# Shaping a minibinder against an AraC family regulator

The surface covered by the binder was a stretch of helices and loops, rich in leucine and phenylalanine and interspersed with glutamine and threonine. It belonged to the target, an AraC family transcriptional regulator from Alteromonadales, possibly just one domain of it. Every structure and binding effect we will discuss was computed, not measured.

The target sequence: MNIHAEHFKASLDRLLVDVKLEKVAFHQIQLDRELKIFCESFNLLSTLKPSSDDGFESSASILLDSYQVPLLVSKTEAGYYRLISGLLTFQKLCKIYTVNDKSLVPCLVLPRRPNKEILRLLILNDLVRPLLKQFVDVTGDTITQTLSTLFTSVANPSVFNSPQWQSLFPMIKTKTQLCEWLHISTKTVKLK

The starting binder, 63 residues with three helices: MKLEELAERFYELAKQLAPQAEGEVERLFEEFKRRVRENGGLAFLILQDFVTELNRGVRRARQ

Computed backbone of the complex, before any changes:
């Protein structure tokens, strides 16, 4: 029995039962510290020159996305909100709104900030799990090849011992934990 | 790990899964690099698009 999986599920269930849907002024939303740290580790917050319109999406499409999949935030005592999940939608909204924009966006609001482990899991589920799941589903039992290609090298041949893995997934240290996180059978993973 | 390094690893994965699609995979990776140079603040959205297109190319090649 994997006690870590039961602990994470119980903590997550308690967190989500108290979530409320609210409309939040865009300027009140800031990245959670853990999300900011995650983005910095991938150099995702690099400064850019003013963007040209590259045809990604119209303003109407971006607004529709924000209503279909609201941002996940926690409210602070100071009255601002910390973004936990929905980074891609938030970045798209930054194309529409200025930093001081008072326009309302729909958010799922947590009554309190989750602990660091839960925050990192929510961030990984938002940004990393979807990328991994694409290739797991494409070729059946390819998860071993996917993980080896993404997270090992000649110098670091073990996925779970690689610095990249340990930085991203400090809470996922075993094959069993990995398979529970991805909802796949341990028989599909040939990692040590 | 930098975003371009992560994209390169997905590129290598796509080549391993569908070597017959190497030309398309190469073109997608060059387009990814161009888009990030031009719009780096949208880099994660560009990465997501890239990984999606790699997956489509791999699936078509393996039919």

Each mutant was built on the best design so far, the baseline, and compared with it. All mutations were in the binder.

## 1. p.Leu6Phe/p.Phe44Met

In the predictions, p.Leu6Phe/p.Phe44Met was an improvement on the starting baseline. On binder helix 1, Phe6 kept leucine's contact with target Phe42 and also reached Phe151. On helix 3, flexible Met44 lay against target Leu44, Leu88 and Leu127, as phenylalanine had. Elsewhere, binder Lys2 met target Asn43, and the backbone of binder Gly41 hydrogen-bonded to target Gln91.

Extra aromatic packing may have helped, but neither mutation was tested alone. Both were carried forward.

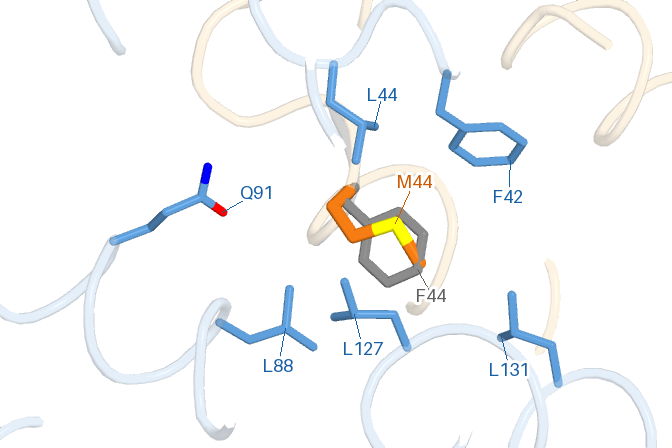
Here p.Phe44Met is shown with target Leu44, Leu88 and Leu127, the old side chain in gray, the new in orange and target residues in blue. The close-ups each come from a single predicted structure, whose polar contacts are dashed; the text follows the consensus of the predictions, so the two can differ.

## 2. p.Gln48His

The computed verdict on p.Gln48His was improved binding. Glutamine, on binder helix 3, had rested against target Leu88 and Leu131. Histidine kept both contacts, added target Leu127 and hydrogen-bonded to its backbone. A flat ring with polar nitrogens plausibly suited this spot, where leucines surrounded an available backbone group. His48 joined the baseline.

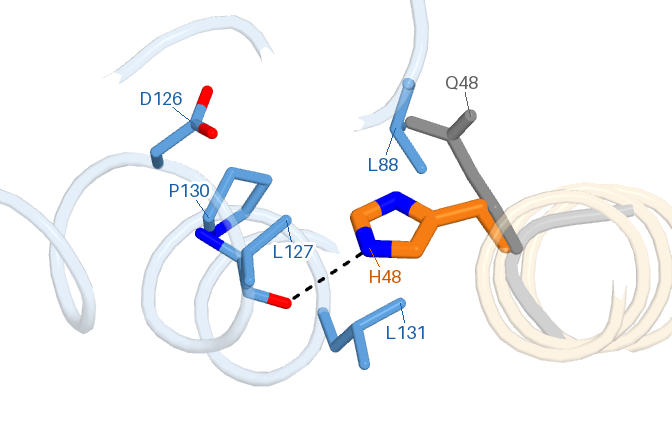
The p.Gln48His site is shown with target Leu88, Leu127 and Leu131.

## 3. p.His48Leu

Set against the baseline, p.His48Leu was predicted to be far worse. Histidine's packing and hydrogen bond gave way to a model with no reliable placement of the binder. Glutamine and histidine can both hydrogen-bond through their side chains and leucine cannot, so polarity probably mattered even among the target's leucines. His48 stayed.

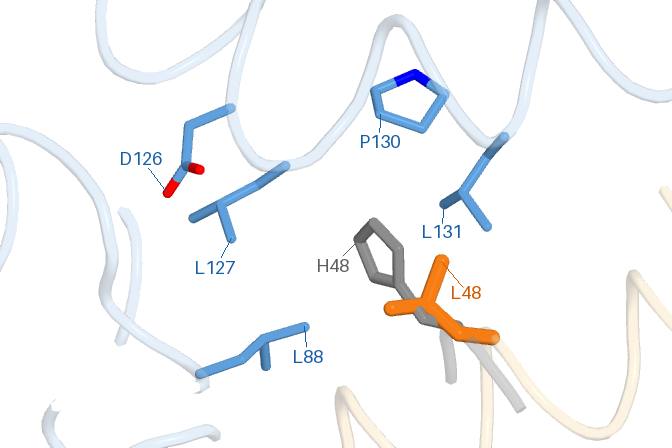
The p.His48Leu site appears beside target Leu88, Leu127, Pro130 and Leu131.

## 4. p.Phe10Val

As a result of p.Phe10Val, much predicted affinity was lost. The ring on binder helix 1 had touched target Leu131, Phe135 and Leu150, whereas the mutant's position on the target was uncertain. Valine was presumably too short to span that hydrophobic patch. Phe10 was retained.

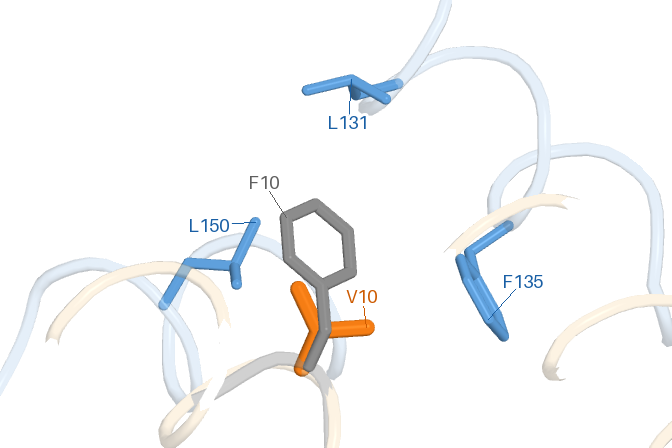
Laid onto the baseline pose, p.Phe10Val is shown with target Leu131, Phe135 and Leu150.

## 5. p.Leu54Val

The mutation p.Leu54Val appeared highly detrimental to modelled binding. Leu54, on binder helix 3, had only grazed target Phe135, yet no convincing complex emerged with valine. The contacts did not explain so large an effect, although valine's lower helix propensity might have contributed. The baseline stood.

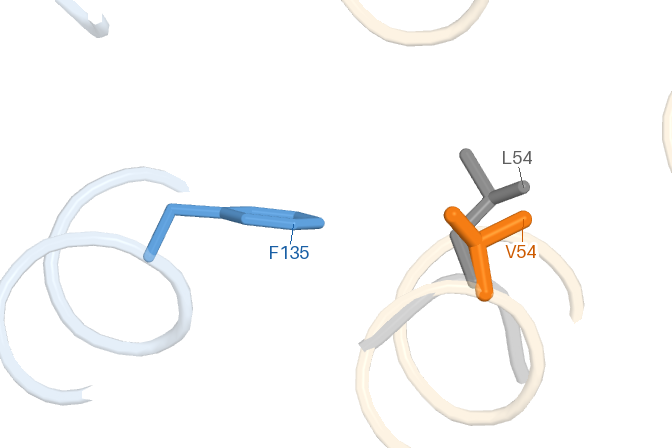
Overlaid on the baseline pose, p.Leu54Val is shown with target Phe135.

## 6. p.Arg37Asp/p.Asn39Glu

The pair p.Arg37Asp/p.Asn39Glu was a large predicted regression from the baseline. Arg37, on binder helix 2, had brushed target Leu48, while Asn39, in the following loop, had touched target Ser51 and hydrogen-bonded to Asp54. Neither replacement held a consistent contact, and binder Arg9 lost its bond to the backbone of target Thr149.

Added negative charge near target Asp54 may have been repulsive, though the two mutations could not be separated. Neither was kept.

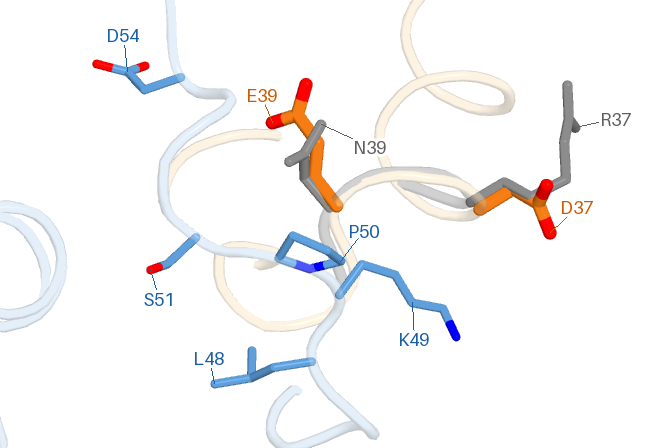
The p.Arg37Asp/p.Asn39Glu sites are shown with target Leu48, Ser51 and Asp54.

## 7. p.Met1Arg/p.Gly40Asn/p.Ala43Val/p.Leu45Ser

The verdict on p.Met1Arg/p.Gly40Asn/p.Ala43Val/p.Leu45Ser was sharply reduced predicted binding. The binder's terminal Met1 had contacted target Gln164, and Leu45 on helix 3 had leaned on target Leu88 and Lys92. Binder loop residue Gly40 and nearby Ala43 had only skimmed the region around target Leu44.

The mutant could not be placed with confidence. Trading Leu45 for small, polar serine was one possible cause among several, and all four mutations were dropped.

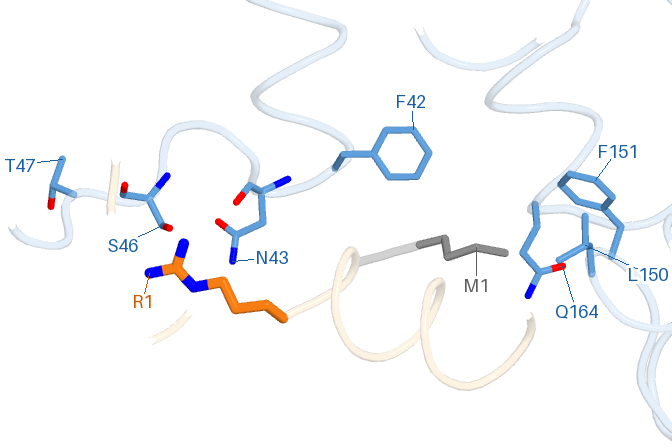
On the baseline pose, p.Met1Arg is shown with target Phe42, Phe151 and Gln164.

## 8. p.Phe10Leu/p.Leu13Asn/p.Leu47Val/p.Arg62Gln

Compared with the baseline, p.Phe10Leu/p.Leu13Asn/p.Leu47Val/p.Arg62Gln was computed to be far worse. Alongside Phe10 on binder helix 1, Leu13 had covered target Phe135, Gln145, Thr146 and Thr149. From helix 3, Leu47 had met target Leu131, and Arg62 target Val138.

No dependable pose remained. Thinning several hydrophobic contacts at once was a likely reason, but no single mutation could be blamed. The set was discarded.

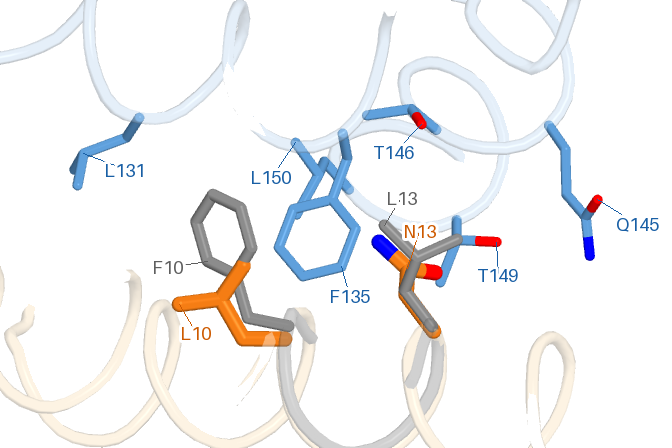
Superimposed on the baseline pose, p.Phe10Leu/p.Leu13Asn is shown with target Leu131, Phe135, Thr146 and Leu150.

## 9. p.Arg9Tyr/p.Phe10Asp/p.Leu13Arg/p.Arg35Ala

With p.Arg9Tyr/p.Phe10Asp/p.Leu13Arg/p.Arg35Ala, expected affinity fell steeply. Arg9, on binder helix 1, had hydrogen-bonded to the backbone of target Thr149, Leu150 and Thr152, while Arg35 on helix 2 had scarcely reached target Asp54 and Phe56.

The new contacts were unknown because the model was too uncertain. Putting charges at binder positions 10 and 13, against a largely nonpolar surface, was probably costly, as losing Arg9 may have been. The baseline was unchanged.

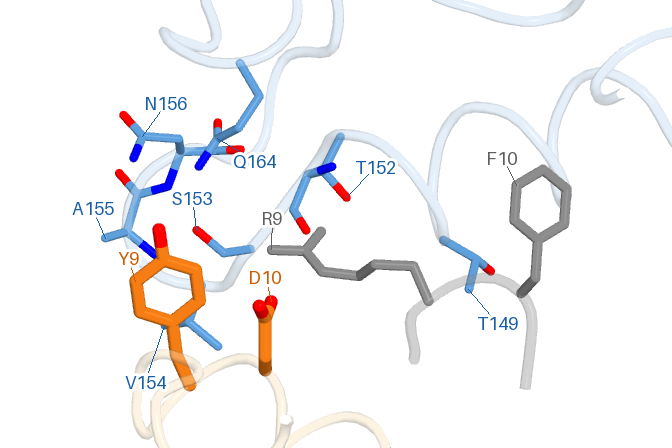
Laid onto the baseline pose, p.Arg9Tyr/p.Phe10Asp is shown with target Thr149, Thr152 and Ser153.

## 10. p.Leu3Thr

The mutation p.Leu3Thr appeared detrimental to predicted binding. Early in binder helix 1, Leu3 had made a backbone-to-backbone hydrogen bond with target Phe42 and nestled against target Leu44. Threonine still bonded to that backbone but lost the leucine contact, presumably because it was shorter and more polar. A new contact between binder Phe6 and target Leu131 did not compensate, and Leu3 stayed.

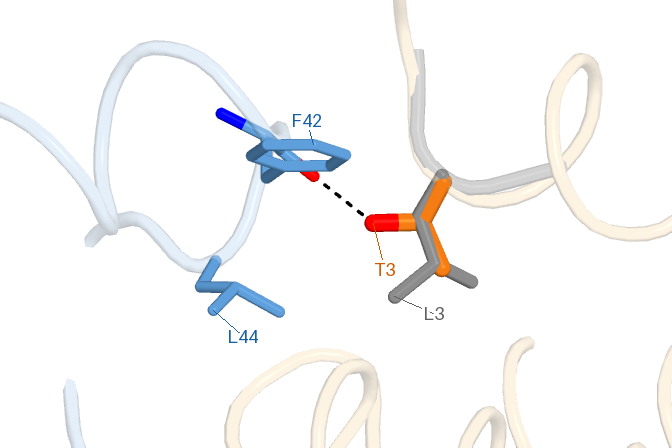
The p.Leu3Thr site is shown with target Phe42 and Leu44.

## 11. p.Val51Tyr

The mutant p.Val51Tyr marked a large computed step back from the baseline. Valine, on binder helix 3, had sat against target Leu131; with tyrosine, no trustworthy arrangement was found. The bulky ring may have lacked room between the helices. Val51 was kept.

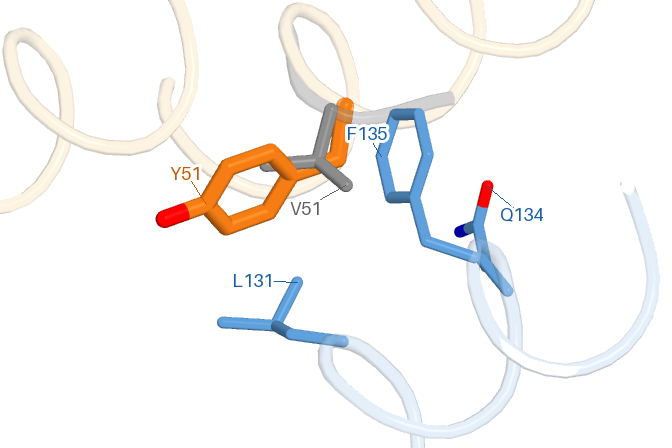
Overlaid on the baseline pose, p.Val51Tyr is shown with target Leu131, Gln134 and Phe135.

## 12. p.Gln16Lys/p.Gly40Pro/p.Leu42Arg/p.Asn55Ala

For p.Gln16Lys/p.Gly40Pro/p.Leu42Arg/p.Asn55Ala, the predicted verdict was improved binding. On binder helix 1, Lys16 kept glutamine's hydrogen bond to target Thr149 but not the one to Gln145. On helix 3, Ala55 touched target Gln134 and Phe135, as asparagine had.

In the binder loop, Pro40 made no lasting contact where glycine had made faint ones. Arg42 exchanged leucine's contact with target Gln91 for one with Lys95, bringing like charges together. Binder Met44 also lost touch with target Leu127.

These contacts did not account for the gain. Proline may have stiffened the loop, or alanine stabilized the helix, but neither was isolated. All four mutations entered the baseline.

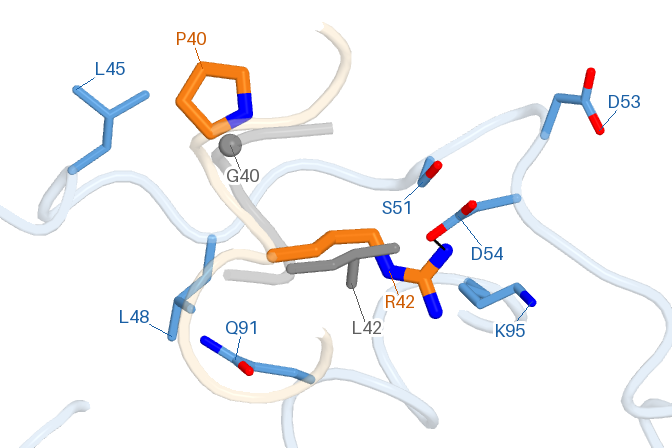
The p.Gly40Pro/p.Leu42Arg sites are shown with target Leu45, Ser51, Gln91 and Lys95.

## 13. p.Leu13Val

Relative to that baseline, p.Leu13Val came out better in the calculation. Valine on binder helix 1 kept leucine's contacts with target Phe135, Thr146 and Thr149, and traded Gln145 for Leu150. Meanwhile, binder Arg42 stopped resting on target Lys95. A compact side chain that remained nonpolar perhaps fitted the hydrophobic part of this patch more closely. Val13 was carried forward.

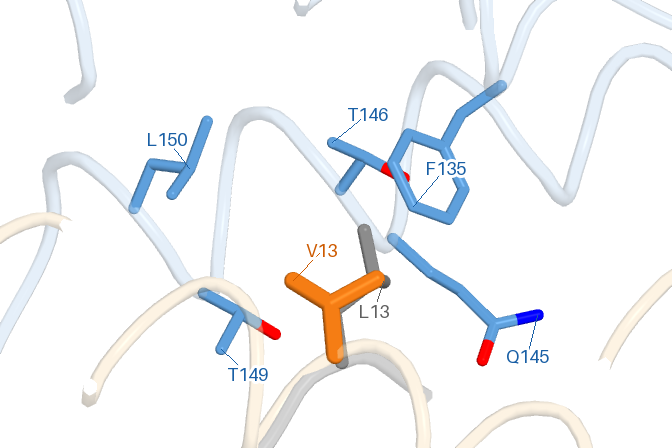
The p.Leu13Val site is shown with target Phe135, Gln145, Thr146, Thr149 and Leu150.

## 14. p.Phe6Tyr

As a result of p.Phe6Tyr, a great deal of modelled affinity was lost. Tyrosine on binder helix 1 preserved the contacts with target Phe42 and Phe151 and added Leu168, while binder Met44 gained target Phe42. The contacts alone therefore offered no explanation, though burying a hydroxyl without a hydrogen-bond partner could have been expensive. Phe6 remained.

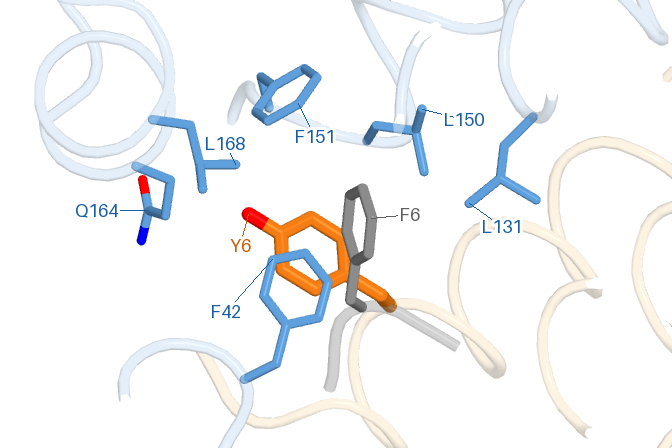
The p.Phe6Tyr site is shown with target Phe42, Phe151 and Leu168.

## 15. p.Pro40Val/p.Leu45Arg/p.Val51Ala/p.Arg59Lys

The set p.Pro40Val/p.Leu45Arg/p.Val51Ala/p.Arg59Lys appeared severely detrimental to predicted binding. Binder loop residue Pro40 had by now settled against target Leu45. On helix 3, the binder's own Leu45 had contacted target Leu88, Gln91 and Lys92, and Val51 had contacted target Leu131, Gln134 and Phe135. Binder Arg59 had hydrogen-bonded to both the backbone and side chain of target Gln134.

The mutant had no well-defined binding mode. Lost packing, or a new positive charge near target Lys92, may have contributed. None of these mutations was adopted.

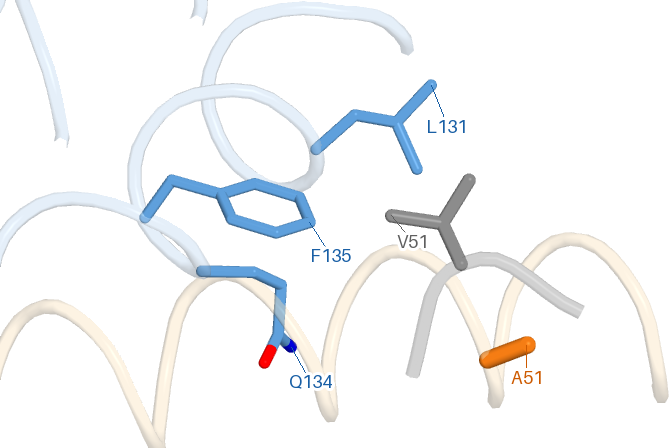
On the baseline pose, p.Val51Ala is shown with target Leu131, Gln134 and Phe135.

## The final design and what the target favored

The best design was mutant 13, predicted to bind far better than the start. It carried p.Leu6Phe/p.Leu13Val/p.Gln16Lys/p.Gly40Pro/p.Leu42Arg/p.Phe44Met/p.Gln48His/p.Asn55Ala.

Its sequence: MKLEEFAERFYEVAKKLAPQAEGEVERLFEEFKRRVRENPGRAMLILHDFVTELARGVRRARQ

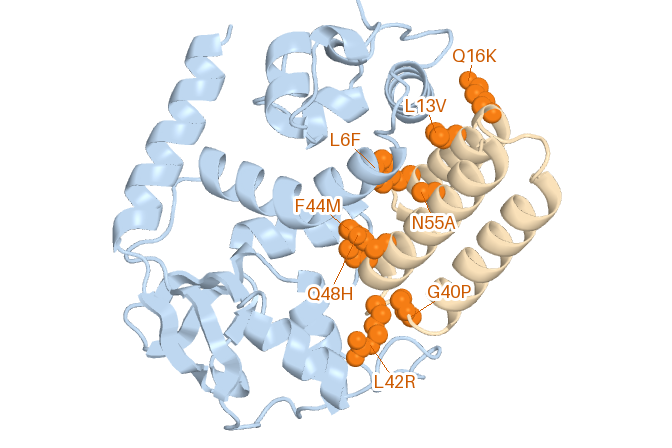
The whole final complex is shown with the target in pale blue, the binder in pale orange and side chains that differ from the start as orange spheres.

So what did this target want? The predictions favored a closely fitted hydrophobic face on binder helices 1 and 3. On helix 1, that meant leucine at position 3 against target Leu44, phenylalanine at 6 against target Phe42 and Phe151, and phenylalanine at 10 with compact valine at 13 over target Phe135 and Leu150. On helix 3, they favored a small hydrophobe, valine, at 51, and histidine at 48, which both packed and hydrogen-bonded to the target backbone.

Binder Met44 and Leu45 covered target Leu88, while binder Arg9 and Arg59 supplied hydrogen bonds, although these positions were only ever changed in combination.

The predictions disfavored tyrosine at binder positions 6 and 51, threonine at 3, valine at 10 and 54, and leucine at 48. Less conclusively, they argued against acids at 37 and 39, and against polar or charged side chains at 10, 13 and 45.